# Substitutions in a nanobody against a bacterial anti-sigma factor antagonist

Let me begin with a serine. It sat on a helix of our target, a bacterial anti-sigma factor antagonist, where the CDR2 and CDR3 loops of a nanobody converged. None of these binders was made or assayed, so every structure and outcome you will hear about was computed.

The target sequence was: MELTHRRLNRVDLIEVIGRVDAASAPQLKQLIESIFADGRYRIVLDLSKLEYISSPGLRVLIEARKKARDWKITDLEGGDVRIANLPPRIKEVFDLTGFSSLFEIYGDTVEAVGSF

The starting nanobody was: EVQLVESGGGLVQPGGSLTLSCAASGSPISLYTMAWYRQAPGKKRELVAEINRLREIYYMDSVKGRFTISRDNAKNSVYLQMNSLRAEDTAVYYCAAIRFYAGGEMTEHWGQGTLVTVSS

This is the structural model for those sequences.
């Protein structure tokens, strides 16, 4: 698994490349929590190159979303974790787990960043 | 609520094989991602293998090519075929059923475990 991180004006963009599994999920979690530690709560995950996500990986996404949307942490506009470039096979997993209704999903990173 | 009972553990020599079974009741496993975890004495529990509802499979690196996870939704059972066993595979093996819900909730259900000892 590879991660890239770009800090934009009020949004952090993370590209997730390859497989998020039990061995790699902690790295994604640590990056997201470092963003939260800097007081930033608007995250876009670019999943265009995501090949696989395991149940530990899905847990990271749920917990990140919950924290980003916690009213005690965020300002009036709130935080969120939003998805760009969801691949068809990952979308099938999202549909089965209900993630498709939990997360805002956009066709590209420009739309996802602009949604904030 | 799903209940899980593991079986098939035991003492085996290095290079040997075992098949672990996980019998589920109370709920159909078709609703769940199914997994095998293991915990050796003094170590953290680790994910060994996982098979989701789409039958996509994950294996930890050290067991790839040696272990095979499978699910039989009709028999409500999950299996772990373990070949070419090594001393480092010695652990209590746990079956797990993981379900994600549309509201963002996640549940995990665990069996009580079955001991696998690999020793000469």
């Amino acid at each position: 698994m590879e991660l890239t991180h770009r800090r934009l004006n009020r949004v952090d963009l993370i590209e997730v490349i390859g497989r998020v599994d039990a061995a790699s999920a902690p790295q994604l979690k640590q990056l997201i929590e470092s963003i939260f530690a800097d007081g930033r709560y608007r995250i876009v995950l670019d999943l265009s190159k995501l090949e696989y996500i395991s149940s530990p990986g899905l847990r990271v996404l749920i917990e990140a979303r919950k924290k980003a949307r916690d009213w005690k942490i965020t300002d009036l506009e709130g935080g969120d974790v939003r998805i760009a470039n969801l691949p068809p096979r990952i979308k099938e997993v999202f549909d089965l787990t209900g993630f498709s209704s939990l997360f805002e999903i956009y066709g590209d990173t420009v739309e996802a960043v602009g949604s904030f | 609520e799903v209940q899980l009972v593991e079986s098939g553990g035991g003492l085996v020599q290095p290079g040997g094989s075992l098949t672990l079974s996980c019998a589920a009741s109370g709920s159909p496993i078709s609703l769940y991602t199914m997994a095998w975890y293991r915990q050796a004495p003094g170590k953290k529990r680790e994910l060994v293998a996982e098979i989701n509802r789409l039958r996509e499979i994950y294996y930890m690196d050290s067991v790839k090519g040696r272990f095979t996870i499978s699910r039989d939704n009709a028999k409500n059972s999950v299996y772990l075929q373990m070949n070419s066993l090594r001393a480092e595979d010695t652990a209590v093996y746990y079956c797990a059923a993981i379900r994600f819900y549309a509201g963002g909730e996640m549940t995990e259900h665990w069996g009580q475990g079955t001991l696998v000892t690999v020793s000469s």

Numbering runs sequentially along each chain, without an antibody scheme. That serine was target Ser55, hydrogen-bonded by binder Glu50 in CDR2 and touched by binder Phe100 in CDR3. Nearby, the binder's framework Leu47 rested on target Ala22 and Pro56, and its Glu56 and Glu108 formed salt bridges with target Arg89 and Arg59, respectively. Every substitution was in the binder, and each variant was built on the best design so far, which I call the parent.

1. E50D with R53H appeared to impair predicted binding severely. In the parent's CDR2, Glu50 hydrogen-bonded to target Tyr52 and Ser55, and Arg53 to the backbone of target Leu96. The variant could not be placed reliably on the target. Shorter side chains may have fallen short of those partners, though I could blame neither substitution alone.

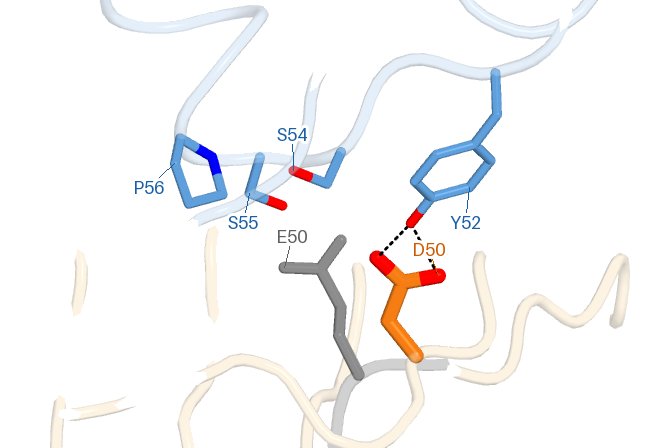
E50D is shown near target Tyr52, Ser54 and Ser55, with the old side chain gray, the new one orange and target residues blue. Only one of the repeated predictions is pictured each time, with dashes for its possible hydrogen bonds; the text goes by what most predictions agree on, which may be fewer bonds.

2. For Y58M with A102S, predicted binding was higher, and this variant became the parent. In CDR2, Tyr58 had lain against target Asp21, Ala22 and Tyr52; the flexible methionine kept all but Ala22. In CDR3, Ser102 grazed the same target stretch, around Gly98, as alanine had. These contacts did not explain the gain.

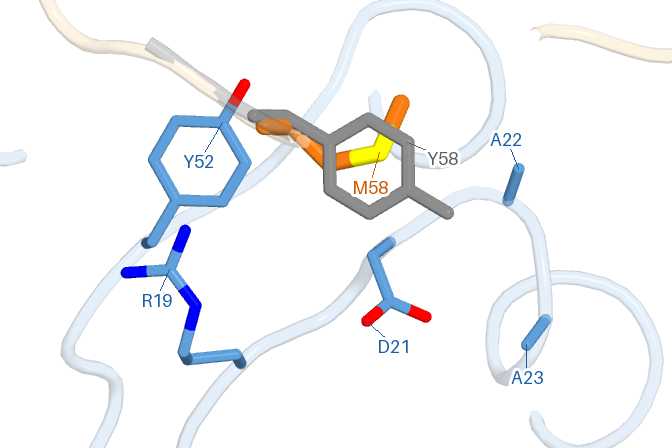
Y58M is shown beside target Asp21, Ala22 and Tyr52.

3. It would seem that F100L with G103E left predicted affinity lower. Binder Phe100 had covered target Ser55, Leu58, Ile62, Thr97 and Phe99, a largely nonpolar patch. Leucine met target Gly98, Phe99 and Leu102 instead, while binder Met106 picked up target Ser55 and Leu58. The new Glu103 only brushed target Lys66. Perhaps leucine filled the patch less well than the ring had.

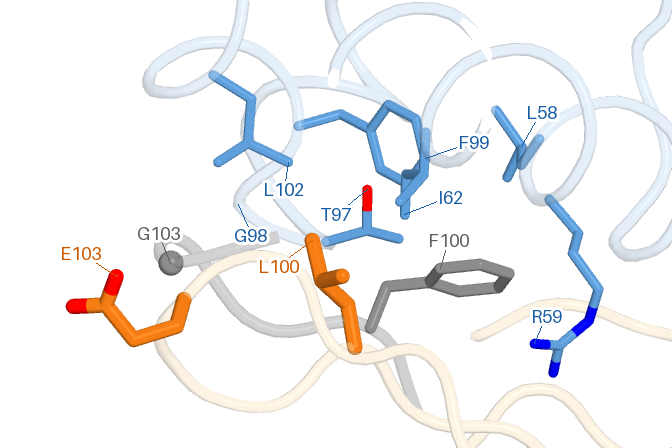
F100L and G103E are shown with target Leu58, Ile62, Phe99 and Leu102.

4. Here was my read on M58L with F100Q: probably a large loss in predicted affinity. The parent's Met58 lay on target Asp21 and Tyr52, and its Phe100 on the nonpolar patch, but the variant had no dependable binding mode. I suspected that polar glutamine suited that patch poorly, although its effect was not isolated.

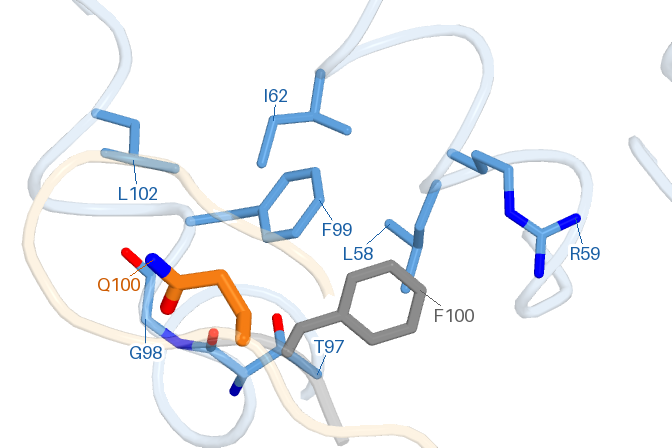
F100Q is shown with target Leu58, Ile62, Thr97 and Phe99.

5. Judged against the parent, L54I with I57F conferred no real change in modelled binding. At CDR2 position 54, isoleucine kept leucine's contacts with target Glu92 and Val93 but lost Leu96. Binder Ile57 had skimmed target Arg19, whereas Phe57 hydrogen-bonded to it through the binder's backbone. These differences may have been minor or offsetting, and the parent stayed.

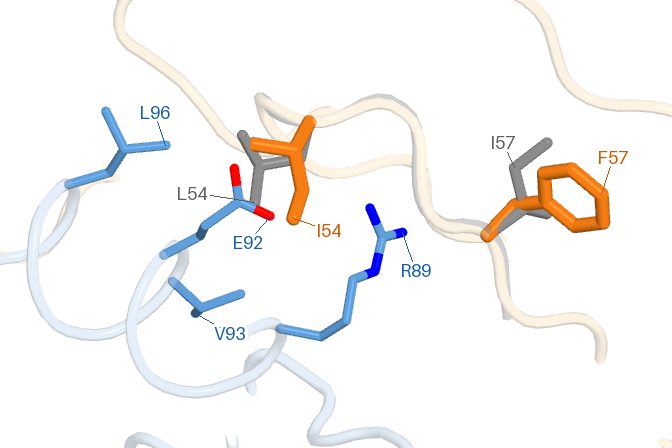
L54I and I57F are shown with target Glu92, Val93 and Leu96.

6. The variant with Y101N and S102Q lost much of its predicted affinity. Both CDR3 residues had lightly touched the target around Thr97, and neither replacement held a steady contact. The nanobody shifted, parting its Leu54 from target Val93 and its Phe100 from target Ser55. Possibly the original pair helped shape the loop.

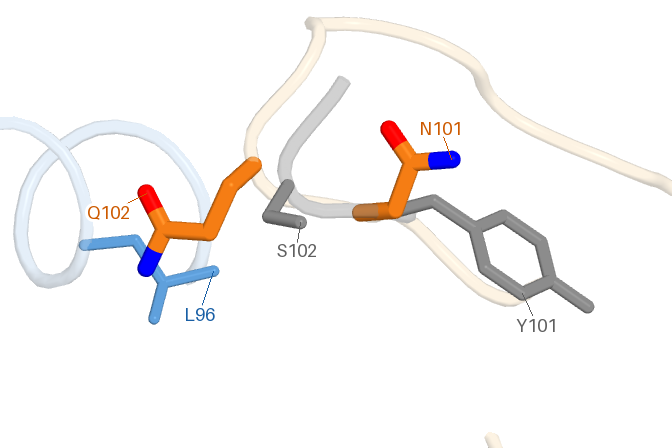
S102Q and Y101N are shown with target Leu96, the old binder laid onto the new pose.

7. R53L appeared to impair predicted binding. Binder Arg53 had both leaned on target Leu96 and hydrogen-bonded to its backbone. Leucine kept the nonpolar contact, but its side chain had no donor to offer. Because this substitution came alone, the missing bond was a reasonable explanation.

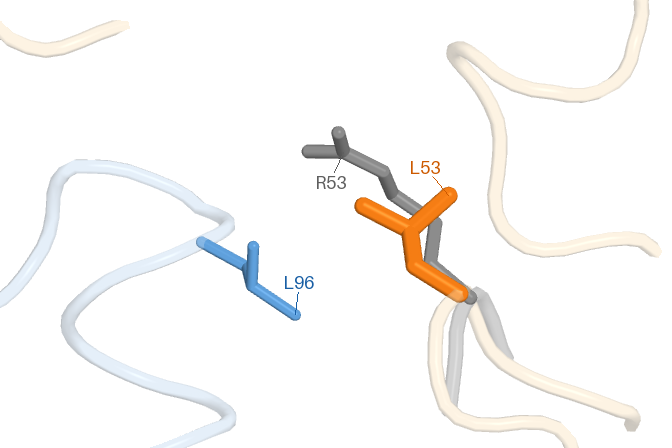
R53L is shown beside target Leu96.

8. For E50L with I98T, predicted binding was far lower. Binder Glu50 had hydrogen-bonded to target Tyr52 and to both the side chain and backbone of target Ser55, which binder Ile98 only grazed. No credible complex emerged for the variant. Leucine's inability to accept those bonds was a plausible cause, though I98T may have contributed.

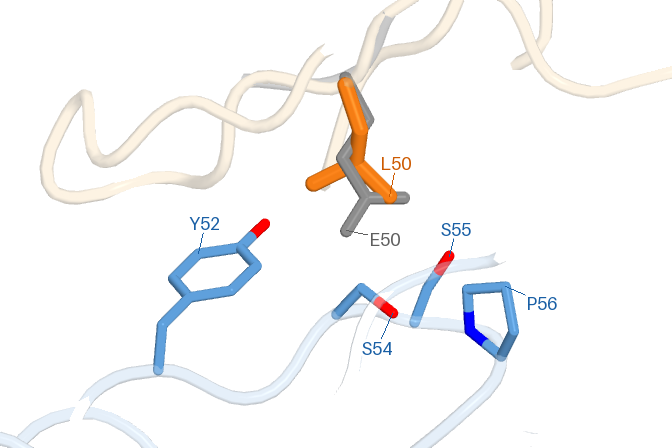
E50L is shown with target Tyr52, Ser54 and Ser55, the variant laid onto the parent's pose.

9. It would seem that F100Y with M106D left computed affinity far lower. In the parent's CDR3, Phe100 occupied the nonpolar patch and Met106 lay against target Arg59; the variant's placement was too uncertain to read. Burying a hydroxyl or a carboxylate could have been costly, even with an arginine nearby.

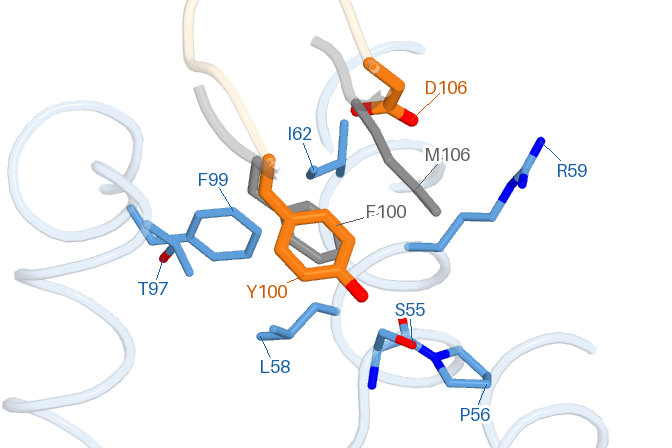
F100Y and M106D are shown with target Leu58, Arg59 and Phe99, the variant laid onto the parent's pose.

10. My read on M106V was a probable gain in predicted affinity, and it was carried forward. Valine scarcely reached target Arg59, where methionine had rested, but binder Phe100 and Glu108 now packed against that arginine. The smaller side chain may have made room for its neighbors to close in.

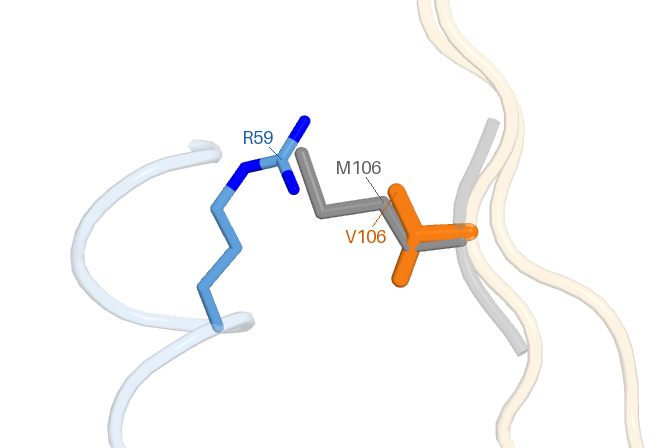
M106V is shown beside target Arg59.

11. Judged against the new parent, R53I conferred greatly diminished binding in the model. Like leucine before it, isoleucine touched target Leu96 without arginine's hydrogen bond to the backbone. Binder Glu50 also lost its packing against target Ser55, so branching close to the main chain may have disturbed CDR2 more widely.

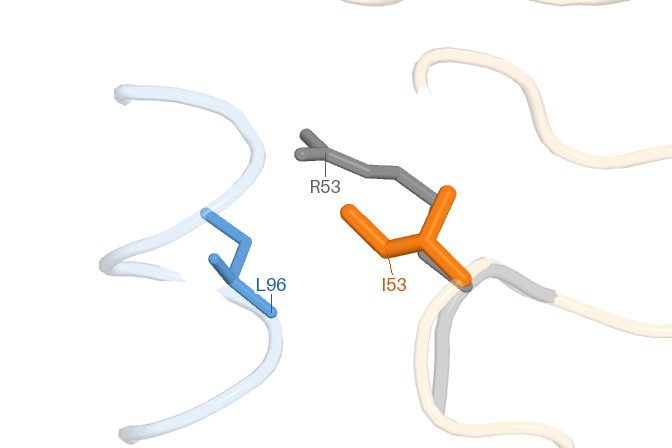
R53I is shown beside target Leu96.

12. The variant with T33I and G103T gained predicted affinity and became the parent. In CDR1, Thr33 had made no lasting contact, whereas isoleucine reached target Ser55. Binder Thr103 brushed target Leu102 as glycine had, and binder Leu54 lost target Val93. The added packing at the serine might explain the gain, but neither substitution was tried alone.

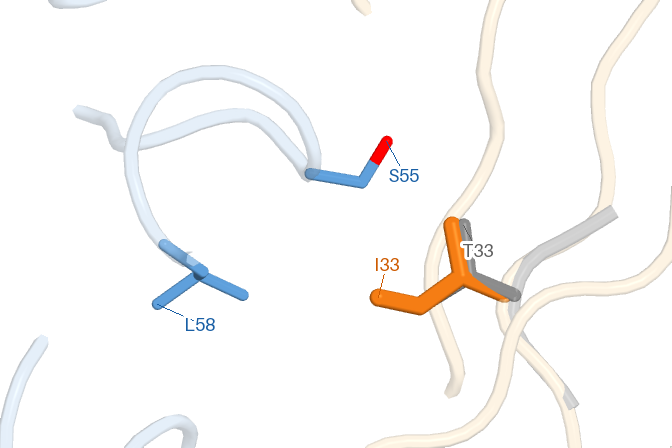
T33I is shown with target Ser55 and Leu58.

13. M58Y with E108D appeared to have no real effect on predicted binding, so the parent stood. Tyrosine regained target Ala22, and binder Leu54 regained target Val93. The shorter Asp108 kept the binder's salt bridge to target Arg59 but gave up glutamate's packing there. The result cautioned against crediting methionine alone for the second variant's gain.

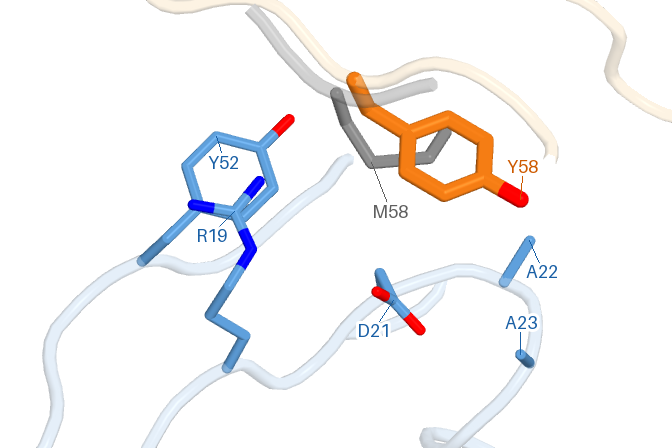
M58Y is shown with target Asp21, Ala22 and Tyr52.

14. For L31R with S102P, modelled binding was steady, and neither substitution was kept. At CDR1 position 31, neither leucine nor arginine engaged the target consistently. Binder Pro102 settled against target Gly98, which serine had only skimmed. Both positions seemed peripheral enough to accept these quite different side chains.

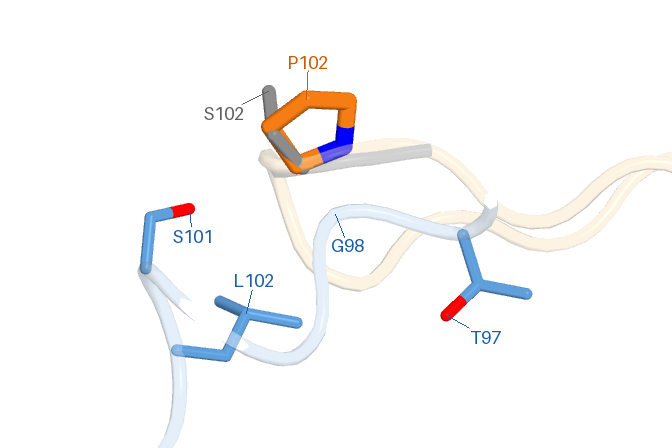
S102P is shown with target Thr97, Gly98, Ser101 and Leu102.

15. It would seem that E50H with F100Q left expected affinity far lower. The parent's Glu50 and Phe100 converged on target Ser55, one hydrogen-bonding and the other packing. With both replaced, the nanobody found no trustworthy position. Losing the carboxylate, the nonpolar ring or both could have been responsible.

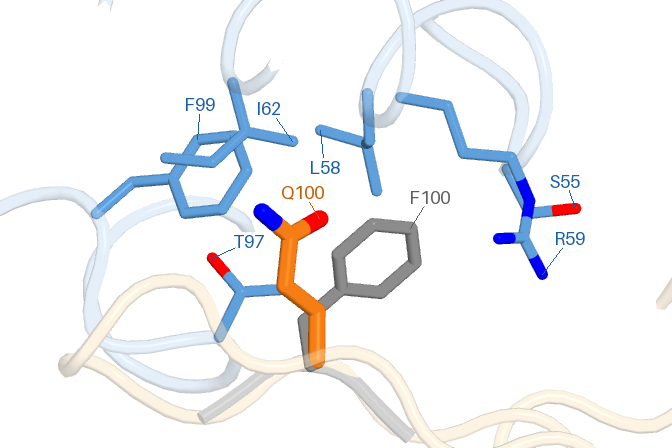
F100Q is shown with target Ser55, Leu58 and Phe99, the variant laid onto the parent's pose.

16. My read on I57T with E108D was probably no real difference in predicted affinity, and the parent remained. Binder Ile57 by now hydrogen-bonded to target Arg19 through its own backbone, which presumably explained why threonine could do likewise. Binder Asp108 again kept the salt bridge to target Arg59, suggesting that charge mattered more than length.

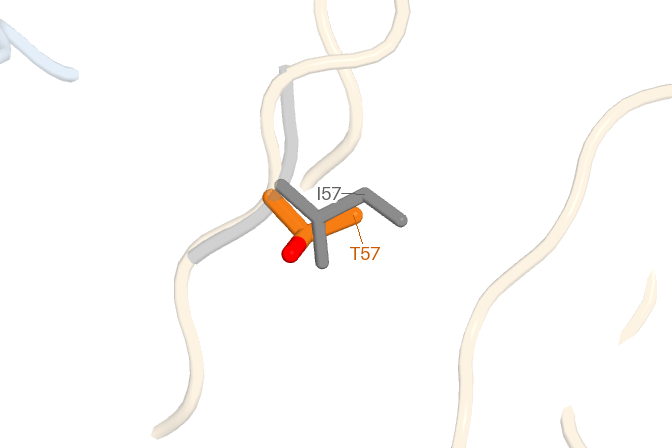
I57T is shown with no target residue close enough to be drawn.

17. Judged against the parent, M58L with T103W conferred diminished predicted binding. Leucine retained methionine's contacts with target Asp21 and Tyr52, and tryptophan, like threonine, hardly touched target Leu102. However, binder Ile57 lost its backbone hydrogen bond to target Arg19. Branched leucine might have nudged its neighbor, though I could not exclude an effect of the bulky tryptophan.

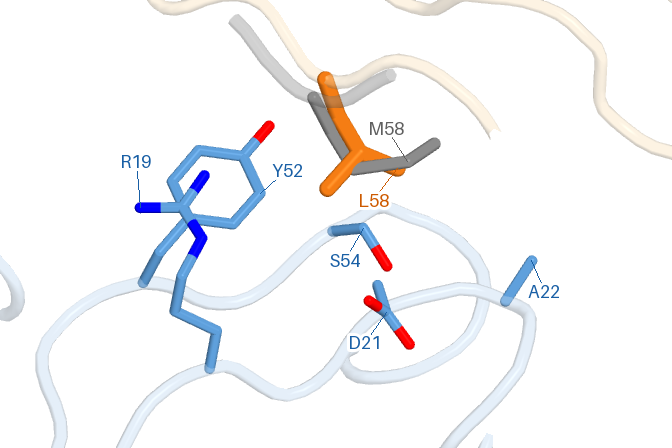
M58L is shown with target Arg19, Asp21 and Tyr52.

18. The variant with R53K and Y101P lost a great deal of predicted affinity. Lysine preserved arginine's packing and hydrogen bond at target Leu96, and proline grazed target Thr97 and Leu102 as tyrosine had. Elsewhere, binder Val106 gained target Ile62, but hydrogen bonds vanished between binder Glu50 and target Tyr52, and between binder Ile57 and target Arg19. Proline may have reshaped CDR3, or lysine may have been an imperfect stand-in.

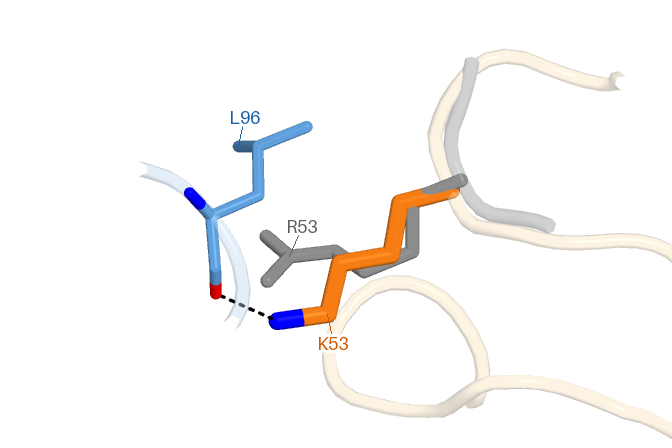
R53K is shown beside target Leu96.

19. S102H appeared to have no appreciable effect on predicted binding and was not kept. Histidine, like serine, only skirted target Thr97, Gly98, Ser101 and Leu102, while binder Leu54 recovered target Val93. This edge of the interface apparently had room for a ring but offered it little to grip.

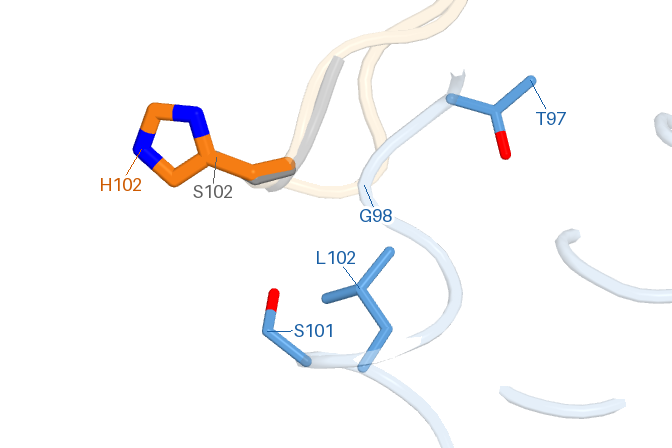
S102H is shown with target Thr97, Gly98, Ser101 and Leu102.

The best design overall was therefore the twelfth variant, carrying T33I, Y58M, A102S, G103T and M106V. Its predicted binding was far better than the starting nanobody's, and its interface was modelled with confidence.

Its sequence was: EVQLVESGGGLVQPGGSLTLSCAASGSPISLYIMAWYRQAPGKKRELVAEINRLREIMYMDSVKGRFTISRDNAKNSVYLQMNSLRAEDTAVYYCAAIRFYSTGEVTEHWGQGTLVTVSS

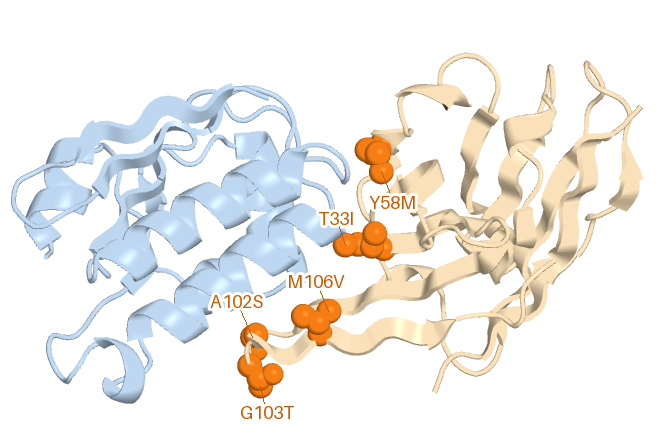
The whole final complex is shown with the target pale blue, the binder pale orange and the side chains that differ from the start as orange spheres.

So what did this target want? In CDR2, the predictions favored polar anchors: glutamate at binder position 50 for target Tyr52 and Ser55, and arginine at 53 for the backbone of target Leu96. In CDR3, they favored phenylalanine at 100 over target Leu58, Thr97 and Phe99, and accepted either acidic residue at 108 opposite target Arg59. Of these anchors, only Arg53 was probed by single substitutions.

Around that core, the predictions preferred compact valine to methionine at binder position 106. Isoleucine at 33 and methionine at 58 each belonged to a favored pair, while 57 and 102 allowed some variety. The things to avoid were aliphatic residues at 53 and, on the evidence of paired substitutions, replacing the binder's Glu50 or Tyr101, or making its Phe100 smaller or more polar.